A lone tyrosine, the only aromatic residue in a site rich in charged side chains, marked the surface studied here. The target was a YlxR domain-containing protein from the Terrabacteria group, and the binder was a nanobody.

Target sequence: MKAKKVPLRQCIGCMEGKPKKELIRIVRTPDGEIKIDRTGKAAGRGAYLCDCMECLNKAQKKKALNRAFQQDIGDEIYGKLYEELKNNG

Starting nanobody: EVQLVESGGGLVQPGRSLTLSCAASGFAVEGYRMGWYRQAPGKQRELVAAILDPAIKYADSVKGRFTISRDNAKNSIYLQMNSLRPEDTALYYCARRERPLYGYERFYWGQGTQVTVSS

Computed backbone of the complex, before any changes:
């Protein structure tokens, strides 16, 4: 039985490379909404993150989403992302 | 290395109380979904209580009787079990739960601590 190769992505919080299936996705939809995508199928530009509060905090502190989406990402958007992370627990 | 070590299980009479403890190492509990699960003989493992501050969730069968809590300074979670019943008899596990892409679930389990409620 051969193990399947899984694509690696870098978590924008801790910067570790991990299999895609070990991460969640933060997506900016064509409508401009920024949200968590646990399906991997939402349309839009995406960034990858570990499913933990620590990595979201790290990404916020270093403005990783600002660079990934090339826009200013305010605290209110991070607040919504924190709530989405908690509620899907 | 992620490790979870449960303690506090034992044999108790119906109606009594127990407190379970779970000491975590290799990560800070406050940043992760932590929970207590239990498995009775011949049954599947089921959620008892989960915490990701400030959200807390309980199985219907334990609401009002069990309380989950977290102590970040001791890097531990606890399960206070009151008004214990024979049907609470199970091996209780501490776990860290993650829900990554594509519907996967990832659990980091402790070894479990046995709770037996009998006359």
């Amino acid at each position: 039985m051969k193990a399947k190769k899984v694509p690696l992505r870098q978590c924008i919080g801790c910067m570790e490379g991990k299999p895609k299936k070990e991460l969640i996705r933060i997506v900016r939809t064509p409508d401009g909404e920024i949200k968590i995508d646990r399906t991997g199928k939402a349309a839009g530009r995406g960034a990858y993150l570990c499913d933990c509060m620590e990595c979201l905090n790290k990404a916020q502190k270093k403005k990783a989403l600002n660079r990934a989406f090339q826009q200013d990402i305010g605290d209110e958007i991070y607040g919504k992302l924190y709530e989405e992370l908690k509620n899907n627990g | 290395e992620v490790q979870l070590v449960e303690s506090g299980g034992g044999l108790v009479q119906p109606g009594r109380s127990l407190t379970l403890s779970c000491a975590a190492s290799g990560f800070a509990v406050e940043g992760y979904r932590m929970g207590w699960y239990r498995q009775a003989p011949g049954k599947q493992r089921e959620l008892v209580a989960a915490i990701l501050d400030p959200a807390i969730k309980y199985a219907d069968s334990v609401k009002g009787r069990f309380t989950i809590s977290r102590d970040n300074a001791k890097n531990s979670i606890y399960l206070q079990m009151n008004s214990l019943r024979p049907e609470d008899t199970a091996l209780y596990y501490c776990a860290r739960r993650e829900r990554p892409l594509y519907g996967y679930e990832r659990f980091y389990w402790g070894q479990g601590t046995q709770v037996t409620v009998s006359s």

Every verdict on binding came from computed assessments of predicted structures, with nothing measured. Each mutant was made from and compared with the template, the best design up to that point. Residues were numbered sequentially along each chain, not by an antibody scheme.

## Mutant 1: L101V

The first swap shortened Leu101 in the binder's CDR3 to valine. The leucine's partners were unknown, because the starting design could not be placed reliably on the target. The mutant underperformed in silico. Its placement was also uncertain, so no contact explained the result.

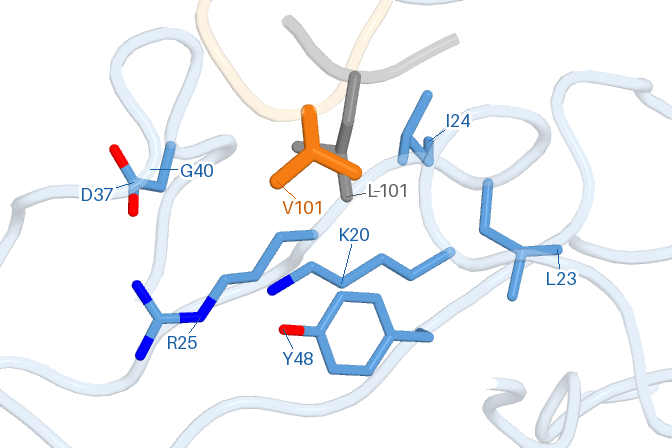
L101V, with the old side chain in gray, the new one in orange, and target residues including Leu23, Ile24 and Tyr48 in blue. The close-ups each come from a single predicted structure, whose polar contacts are dashed; the text goes by what most predictions agree on, which may be fewer bonds.

## Mutant 2: Y104E

Tyr104, also in CDR3 and without assignable contacts, became glutamate. This design underperformed the template in silico. No dependable complex emerged to distinguish the loss of the ring from the added charge.

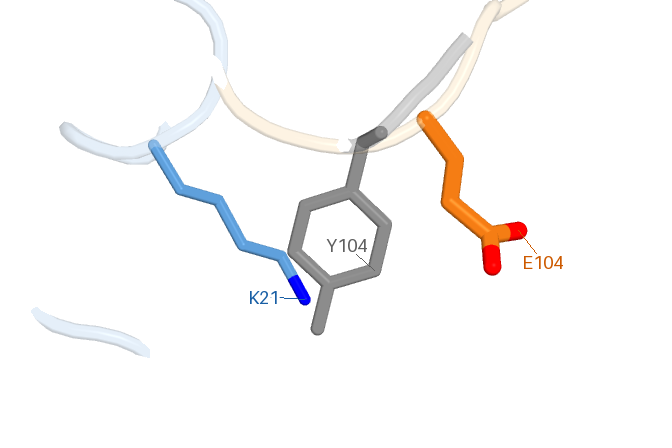
Y104E beside target Lys21.

## Mutant 3: Y104Q

Neutral glutamine replaced the same tyrosine. It too underperformed in silico, with the binding geometry unresolved. The shared outcome suggested that the missing ring mattered more than charge.

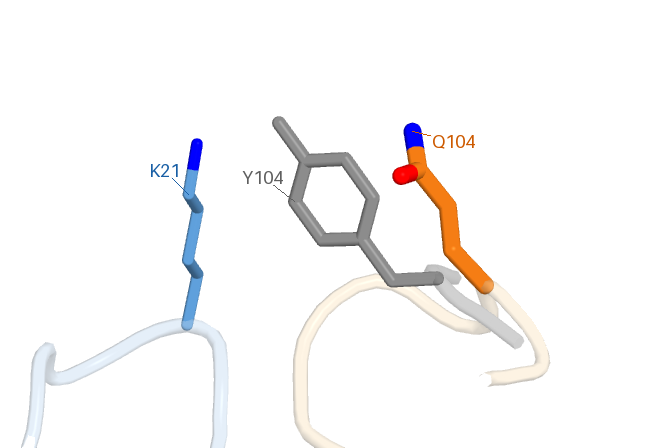
Y104Q beside target Lys21.

## Mutant 4: P100G

Pro100 in CDR3, its contacts likewise undefined, was changed to glycine. The mutant outperformed the start in silico and became the template. A credible complex now appeared, with Gly100 grazing target residues Lys21 through Ile24 and Arg38. Removing proline's rigid ring probably let the loop adopt a shape that fitted the site.

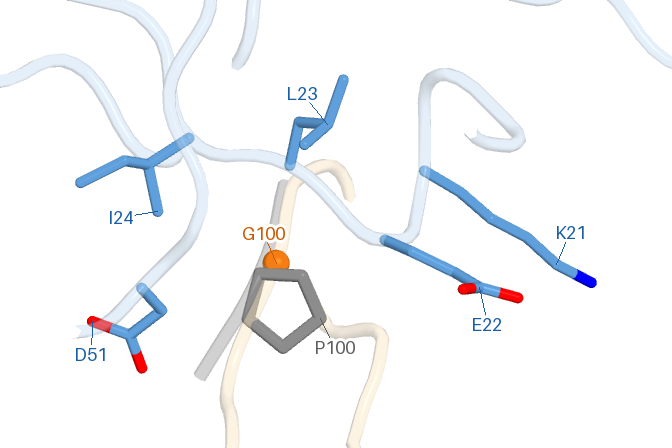
P100G with target residues Lys21 through Ile24 and Asp51.

## Mutant 5: E98Q

Glu98 in CDR3, which only brushed target Asp51, became glutamine. Performance in silico was about the same, and the template was retained. Gln98 hydrogen-bonded to the backbone of target Glu22, but binder Arg99 lost its backbone hydrogen bond to target Arg38, perhaps cancelling the gain.

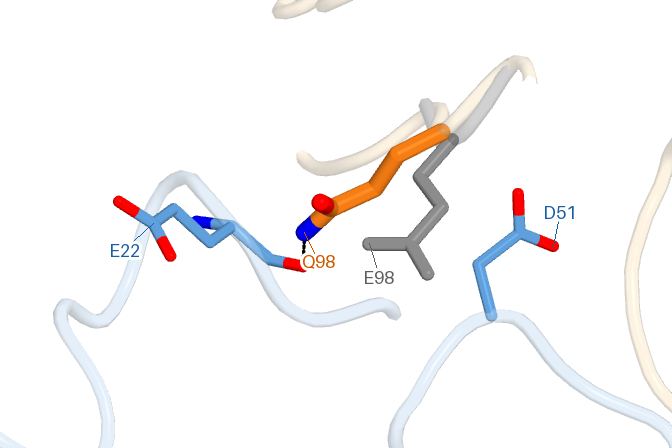
E98Q with target Glu22 and Asp51.

## Mutant 6: G31W

Tryptophan replaced Gly31 in CDR1, whose backbone hydrogen-bonded to that of target Met53. This mutant far outperformed the template in silico and took its place. Trp31 kept the bond and lay against target Met53, Glu54 and Asn57. Covering this helix with a broad ring apparently outweighed the lost contact between binder Leu52 and target Met53.

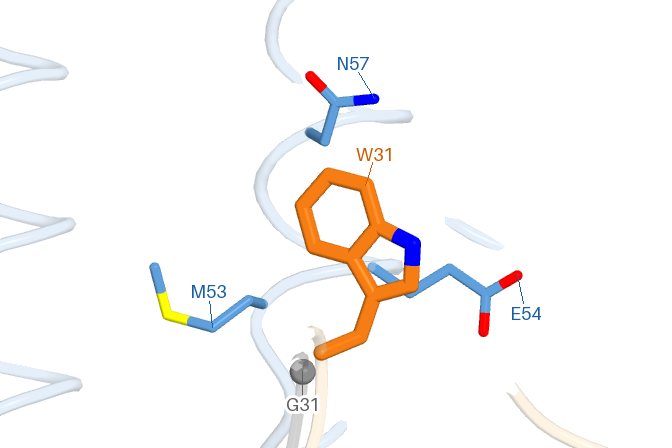
G31W with target Met53, Glu54 and Asn57.

## Mutant 7: L101G

Binder Leu101 now nestled among target Lys20, Leu23, Arg38 and Tyr48, and paired its backbone with those of target Lys21 and Leu23. With glycine there, the design underperformed in silico by a wide margin. The backbone hydrogen bonds survived, but the packing vanished. New contacts from binder Tyr102 to target Lys20 and Gly40 seemingly could not replace the leucine's nonpolar bulk.

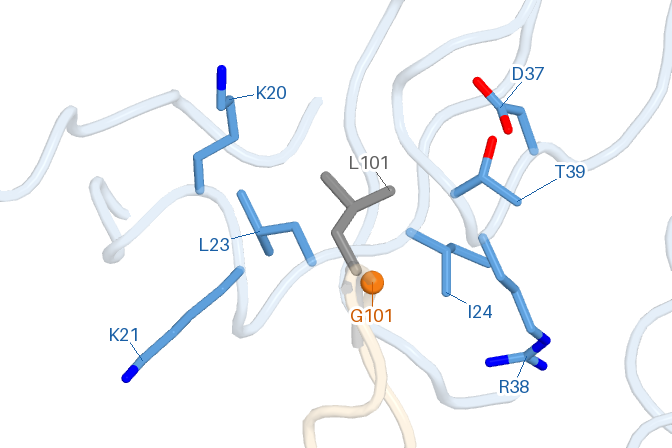
L101G with target residues including Lys20, Leu23 and Arg38.

## Mutant 8: D53R

Arginine reversed the charge of Asp53 in CDR2, which scarcely reached target Lys86. The mutant roughly matched the template in silico and was not kept. Arg53 stayed equally peripheral, although binder Leu52 regained contact with target Met53. Charge here seemed to matter little in this template.

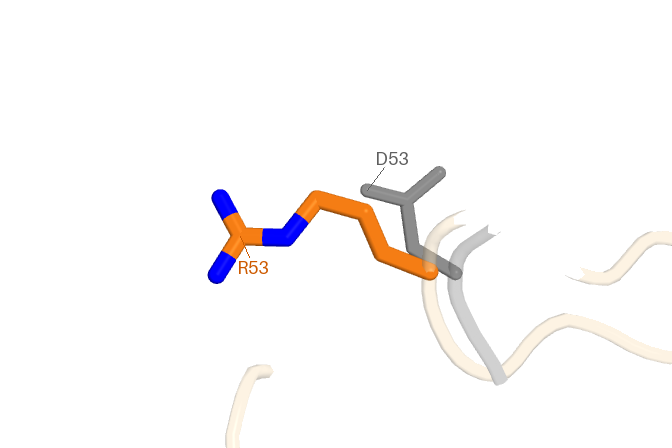
D53R, with no target residue near enough to be drawn.

## Mutant 9: Y104F

This swap removed the hydroxyl from binder Tyr104, which rested on target Lys21 and Glu22. Little changed in silico, and the template stood. Phenylalanine made the same contacts, suggesting that the ring was the useful part.

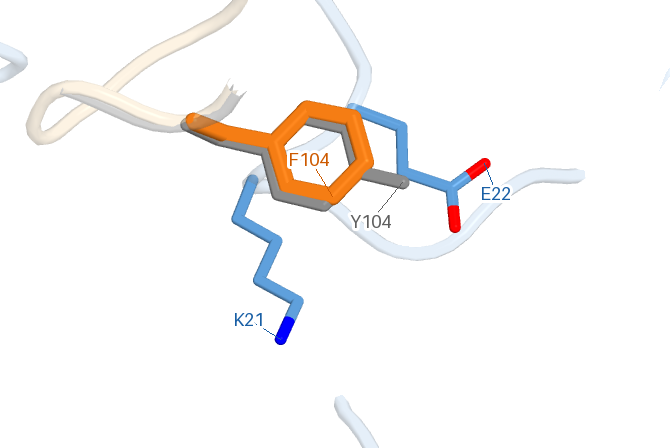
Y104F with target Lys21 and Glu22.

## Mutant 10: L101Y

Tyrosine took the place of binder Leu101 against target Lys20, Leu23, Arg38 and Tyr48. In silico, the mutant underperformed severely. The ring reached additional target residues, including Ile24, Arg25 and Gly40, but packing and backbone pairing with Leu23 were lost. Binder Arg99 and Tyr102 also lost hydrogen bonds to target Arg38 and Lys20, respectively. The larger residue probably displaced the loop.

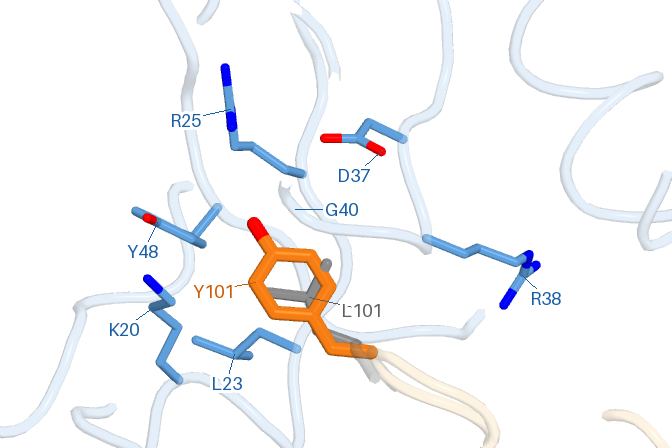
L101Y with target residues including Leu23, Arg25, Arg38 and Tyr48.

## Mutant 11: E98Y

Binder Glu98, in marginal contact with target Asp51, became tyrosine. The design greatly underperformed in silico. Yet Tyr98 leaned on target Glu22 and Asp51 and hydrogen-bonded to their backbones, so the contacts did not explain the outcome. Crowding two acidic groups with a ring was one possible cost.

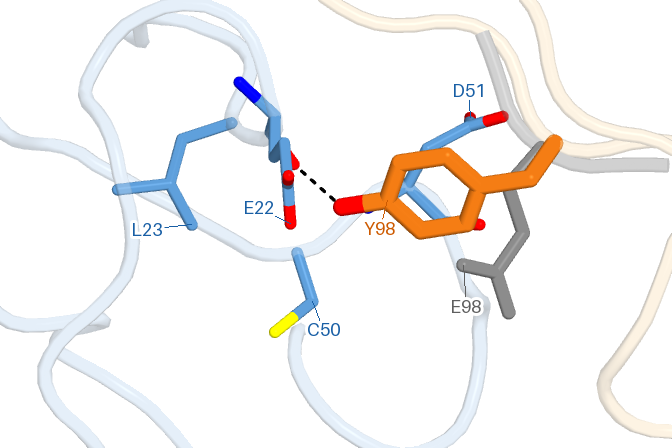
E98Y with target Glu22, Leu23, Cys50 and Asp51.

## Mutant 12: R33N

Arg33 in CDR1 formed a salt bridge with target Asp51 and hydrogen bonds to target Asn88 and the Leu85 backbone, despite the nearby positive charge of target Arg38. Its asparagine mutant underperformed in silico. Asn33 held no lasting contact, and binder Arg99 lost its backbone bond to target Arg38. Arginine's reach and charge appeared to be worth the repulsion.

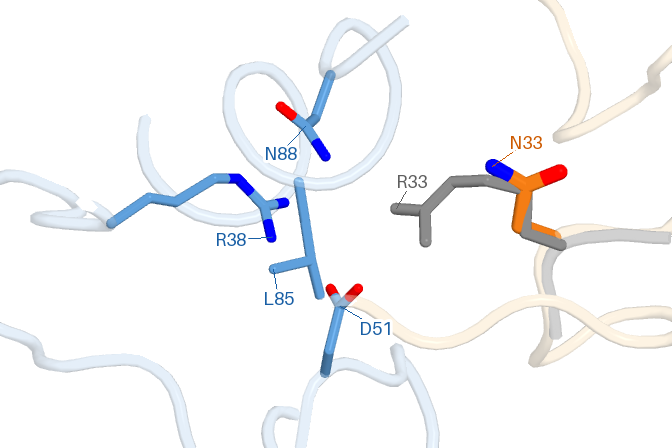
R33N with target Arg38, Asp51, Leu85 and Asn88.

## Mutant 13: G100Y

Binder Gly100, which skimmed target residues Lys21 through Ile24 and Arg38, was enlarged to tyrosine. This version underperformed the template in silico. The ring pressed against target Lys21, Glu22, Leu23 and Asp51, but binder Leu101 lost its backbone bond to target Lys21, and binder Tyr104 left target Glu22. Like proline, tyrosine probably hindered the close fit that glycine allowed.

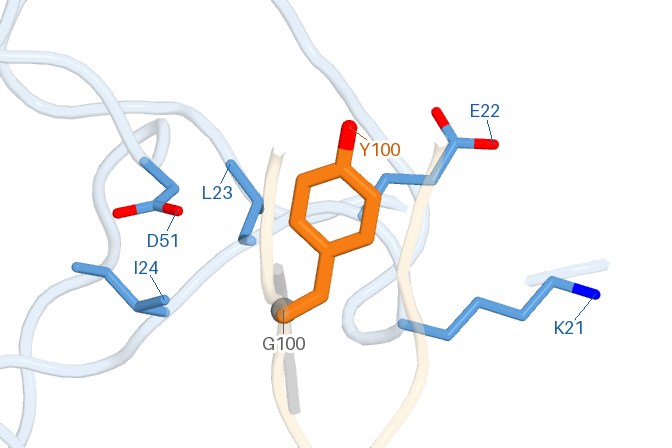
G100Y with target residues Lys21 through Ile24 and Asp51.

## Mutant 14: R33L

Leucine replaced binder Arg33, the partner of target Asp51, Leu85 and Asn88. The mutant underperformed heavily in silico. Leu33 found no stable partner, and although binder Arg99 took over a salt bridge to target Asp51, both it and binder Tyr102 lost backbone bonds to target Arg38. That wider disruption may have made leucine costlier than asparagine.

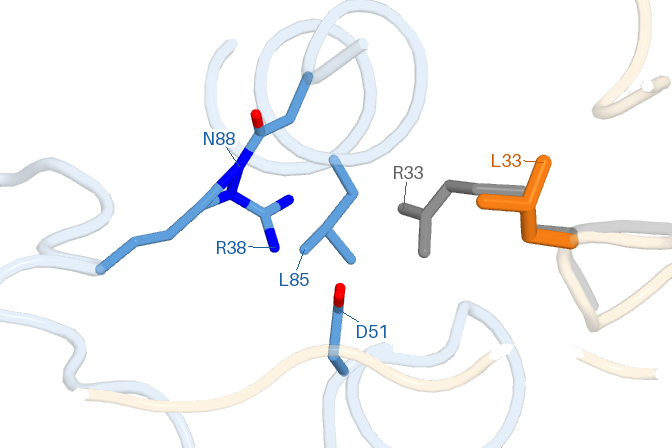
R33L with target Arg38, Asp51, Leu85 and Asn88.

## Mutant 15: Y104R

Binder Tyr104, lying across target Lys21 and Glu22, became arginine. In silico, it underperformed the template. Arg104 still touched target Lys21, bringing like charges together, and no longer covered Glu22. Repulsion plausibly added to the cost of losing the ring.

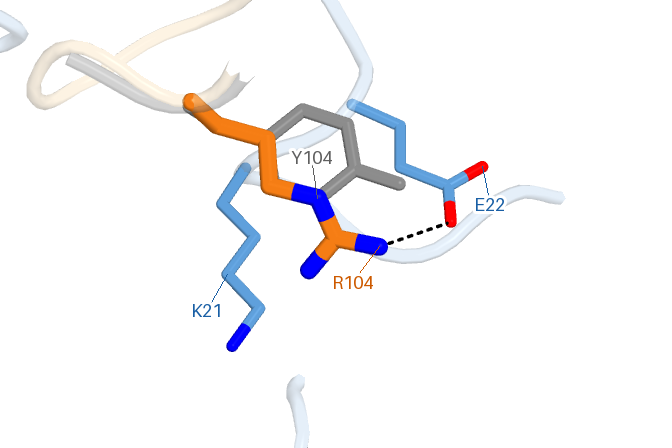
Y104R with target Lys21 and Glu22.

## Mutant 16: P54T

Threonine replaced Pro54 in CDR2, which made only glancing contact with target Lys86. The mutant outperformed the template in silico and was carried forward. Thr54 hydrogen-bonded to that lysine, while binder Leu52 and Asp53 settled onto target Met53, and Asp53 also onto target Lys86. A hydroxyl and a freer backbone likely helped seat the loop.

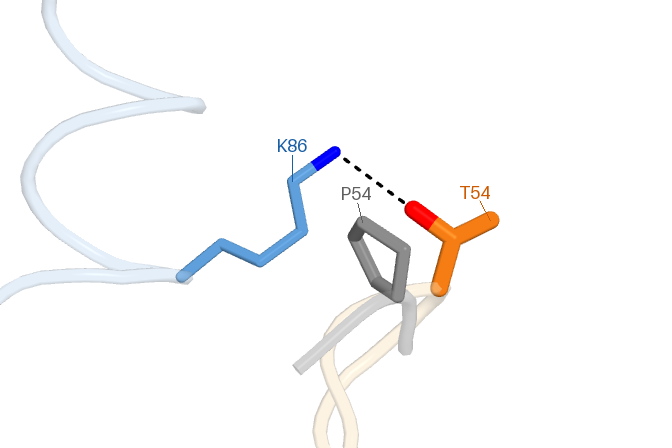
P54T beside target Lys86.

## Mutant 17: L52Q

Leu52 in CDR2, now against target Met53, Leu85 and Lys86, became glutamine. The two designs were about level in silico, so leucine stayed. Gln52 still touched target Met53 and Lys86 and hydrogen-bonded to the backbones of Leu85 and Lys86. Polar bonds perhaps balanced the reduced hydrophobic contact.

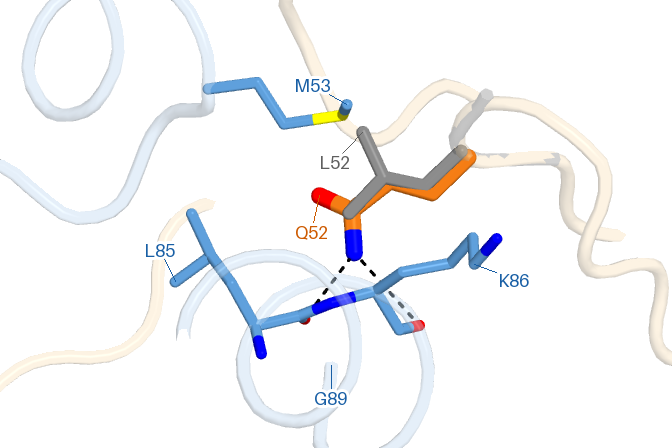
L52Q with target Met53, Leu85, Lys86 and Gly89.

## Mutant 18: L101G

Glycine again replaced binder Leu101, which still contacted target Lys20, Leu23, Arg38 and Tyr48 in the template carrying Thr54. The mutant underperformed in silico, though by less than before. Gly101 kept only the backbone bonds, and binder Tyr102 gained contact with target Gly40 but lost its hydrogen bond to target Lys20. The vacated space again seemed the likely cause.

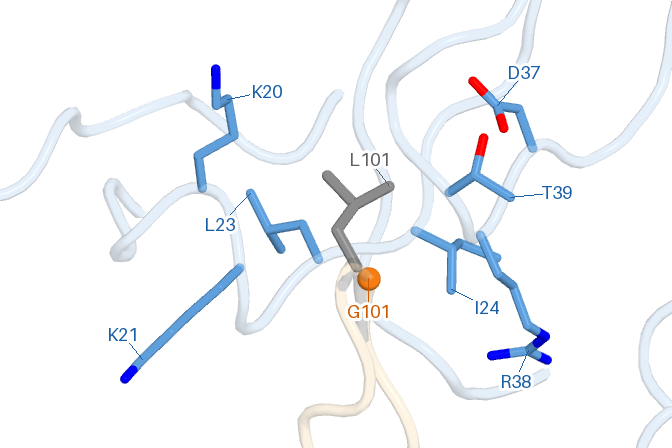
L101G with target residues including Lys20, Lys21, Leu23 and Arg38.

## The resulting design

The best design was G31W+P54T+P100G, which far outperformed the start in silico and had a confidently predicted interface.

Final sequence: EVQLVESGGGLVQPGRSLTLSCAASGFAVEWYRMGWYRQAPGKQRELVAAILDTAIKYADSVKGRFTISRDNAKNSIYLQMNSLRPEDTALYYCARRERGLYGYERFYWGQGTQVTVSS

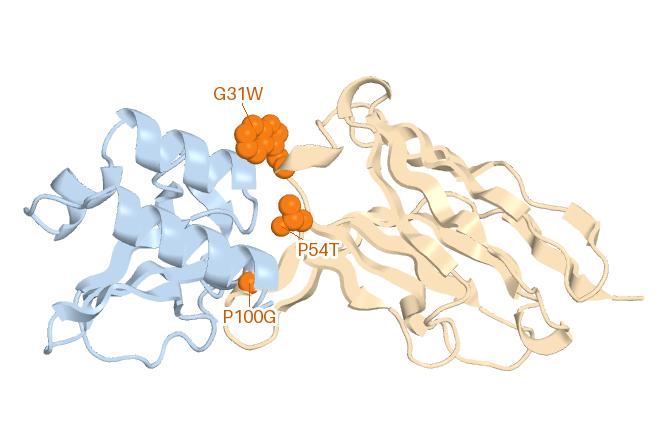
The whole final complex, with the target in pale blue, the binder in pale orange and the side chains that differ from the start as orange spheres.

In CDR3, the predictions favored glycine at position 100, leucine at 101 against target Leu23 and Tyr48, and an aromatic ring at 104 over target Lys21 and Glu22. Backbone hydrogen bonds from binder Arg99, Leu101 and Tyr102 tied this loop to the site. In CDR1, they favored tryptophan at 31 on the target's Met53 helix and arginine at 33 reaching target Asp51. In CDR2, they preferred threonine to proline at 54, beside target Lys86, and accepted leucine or glutamine at 52.

The predictions disfavored shorter, neutral residues at binder position 33, nonaromatic residues at 104, proline at 100 and smaller side chains at 101. They also disfavored tyrosine at 98, 100 and 101, even though it touched more of the target each time.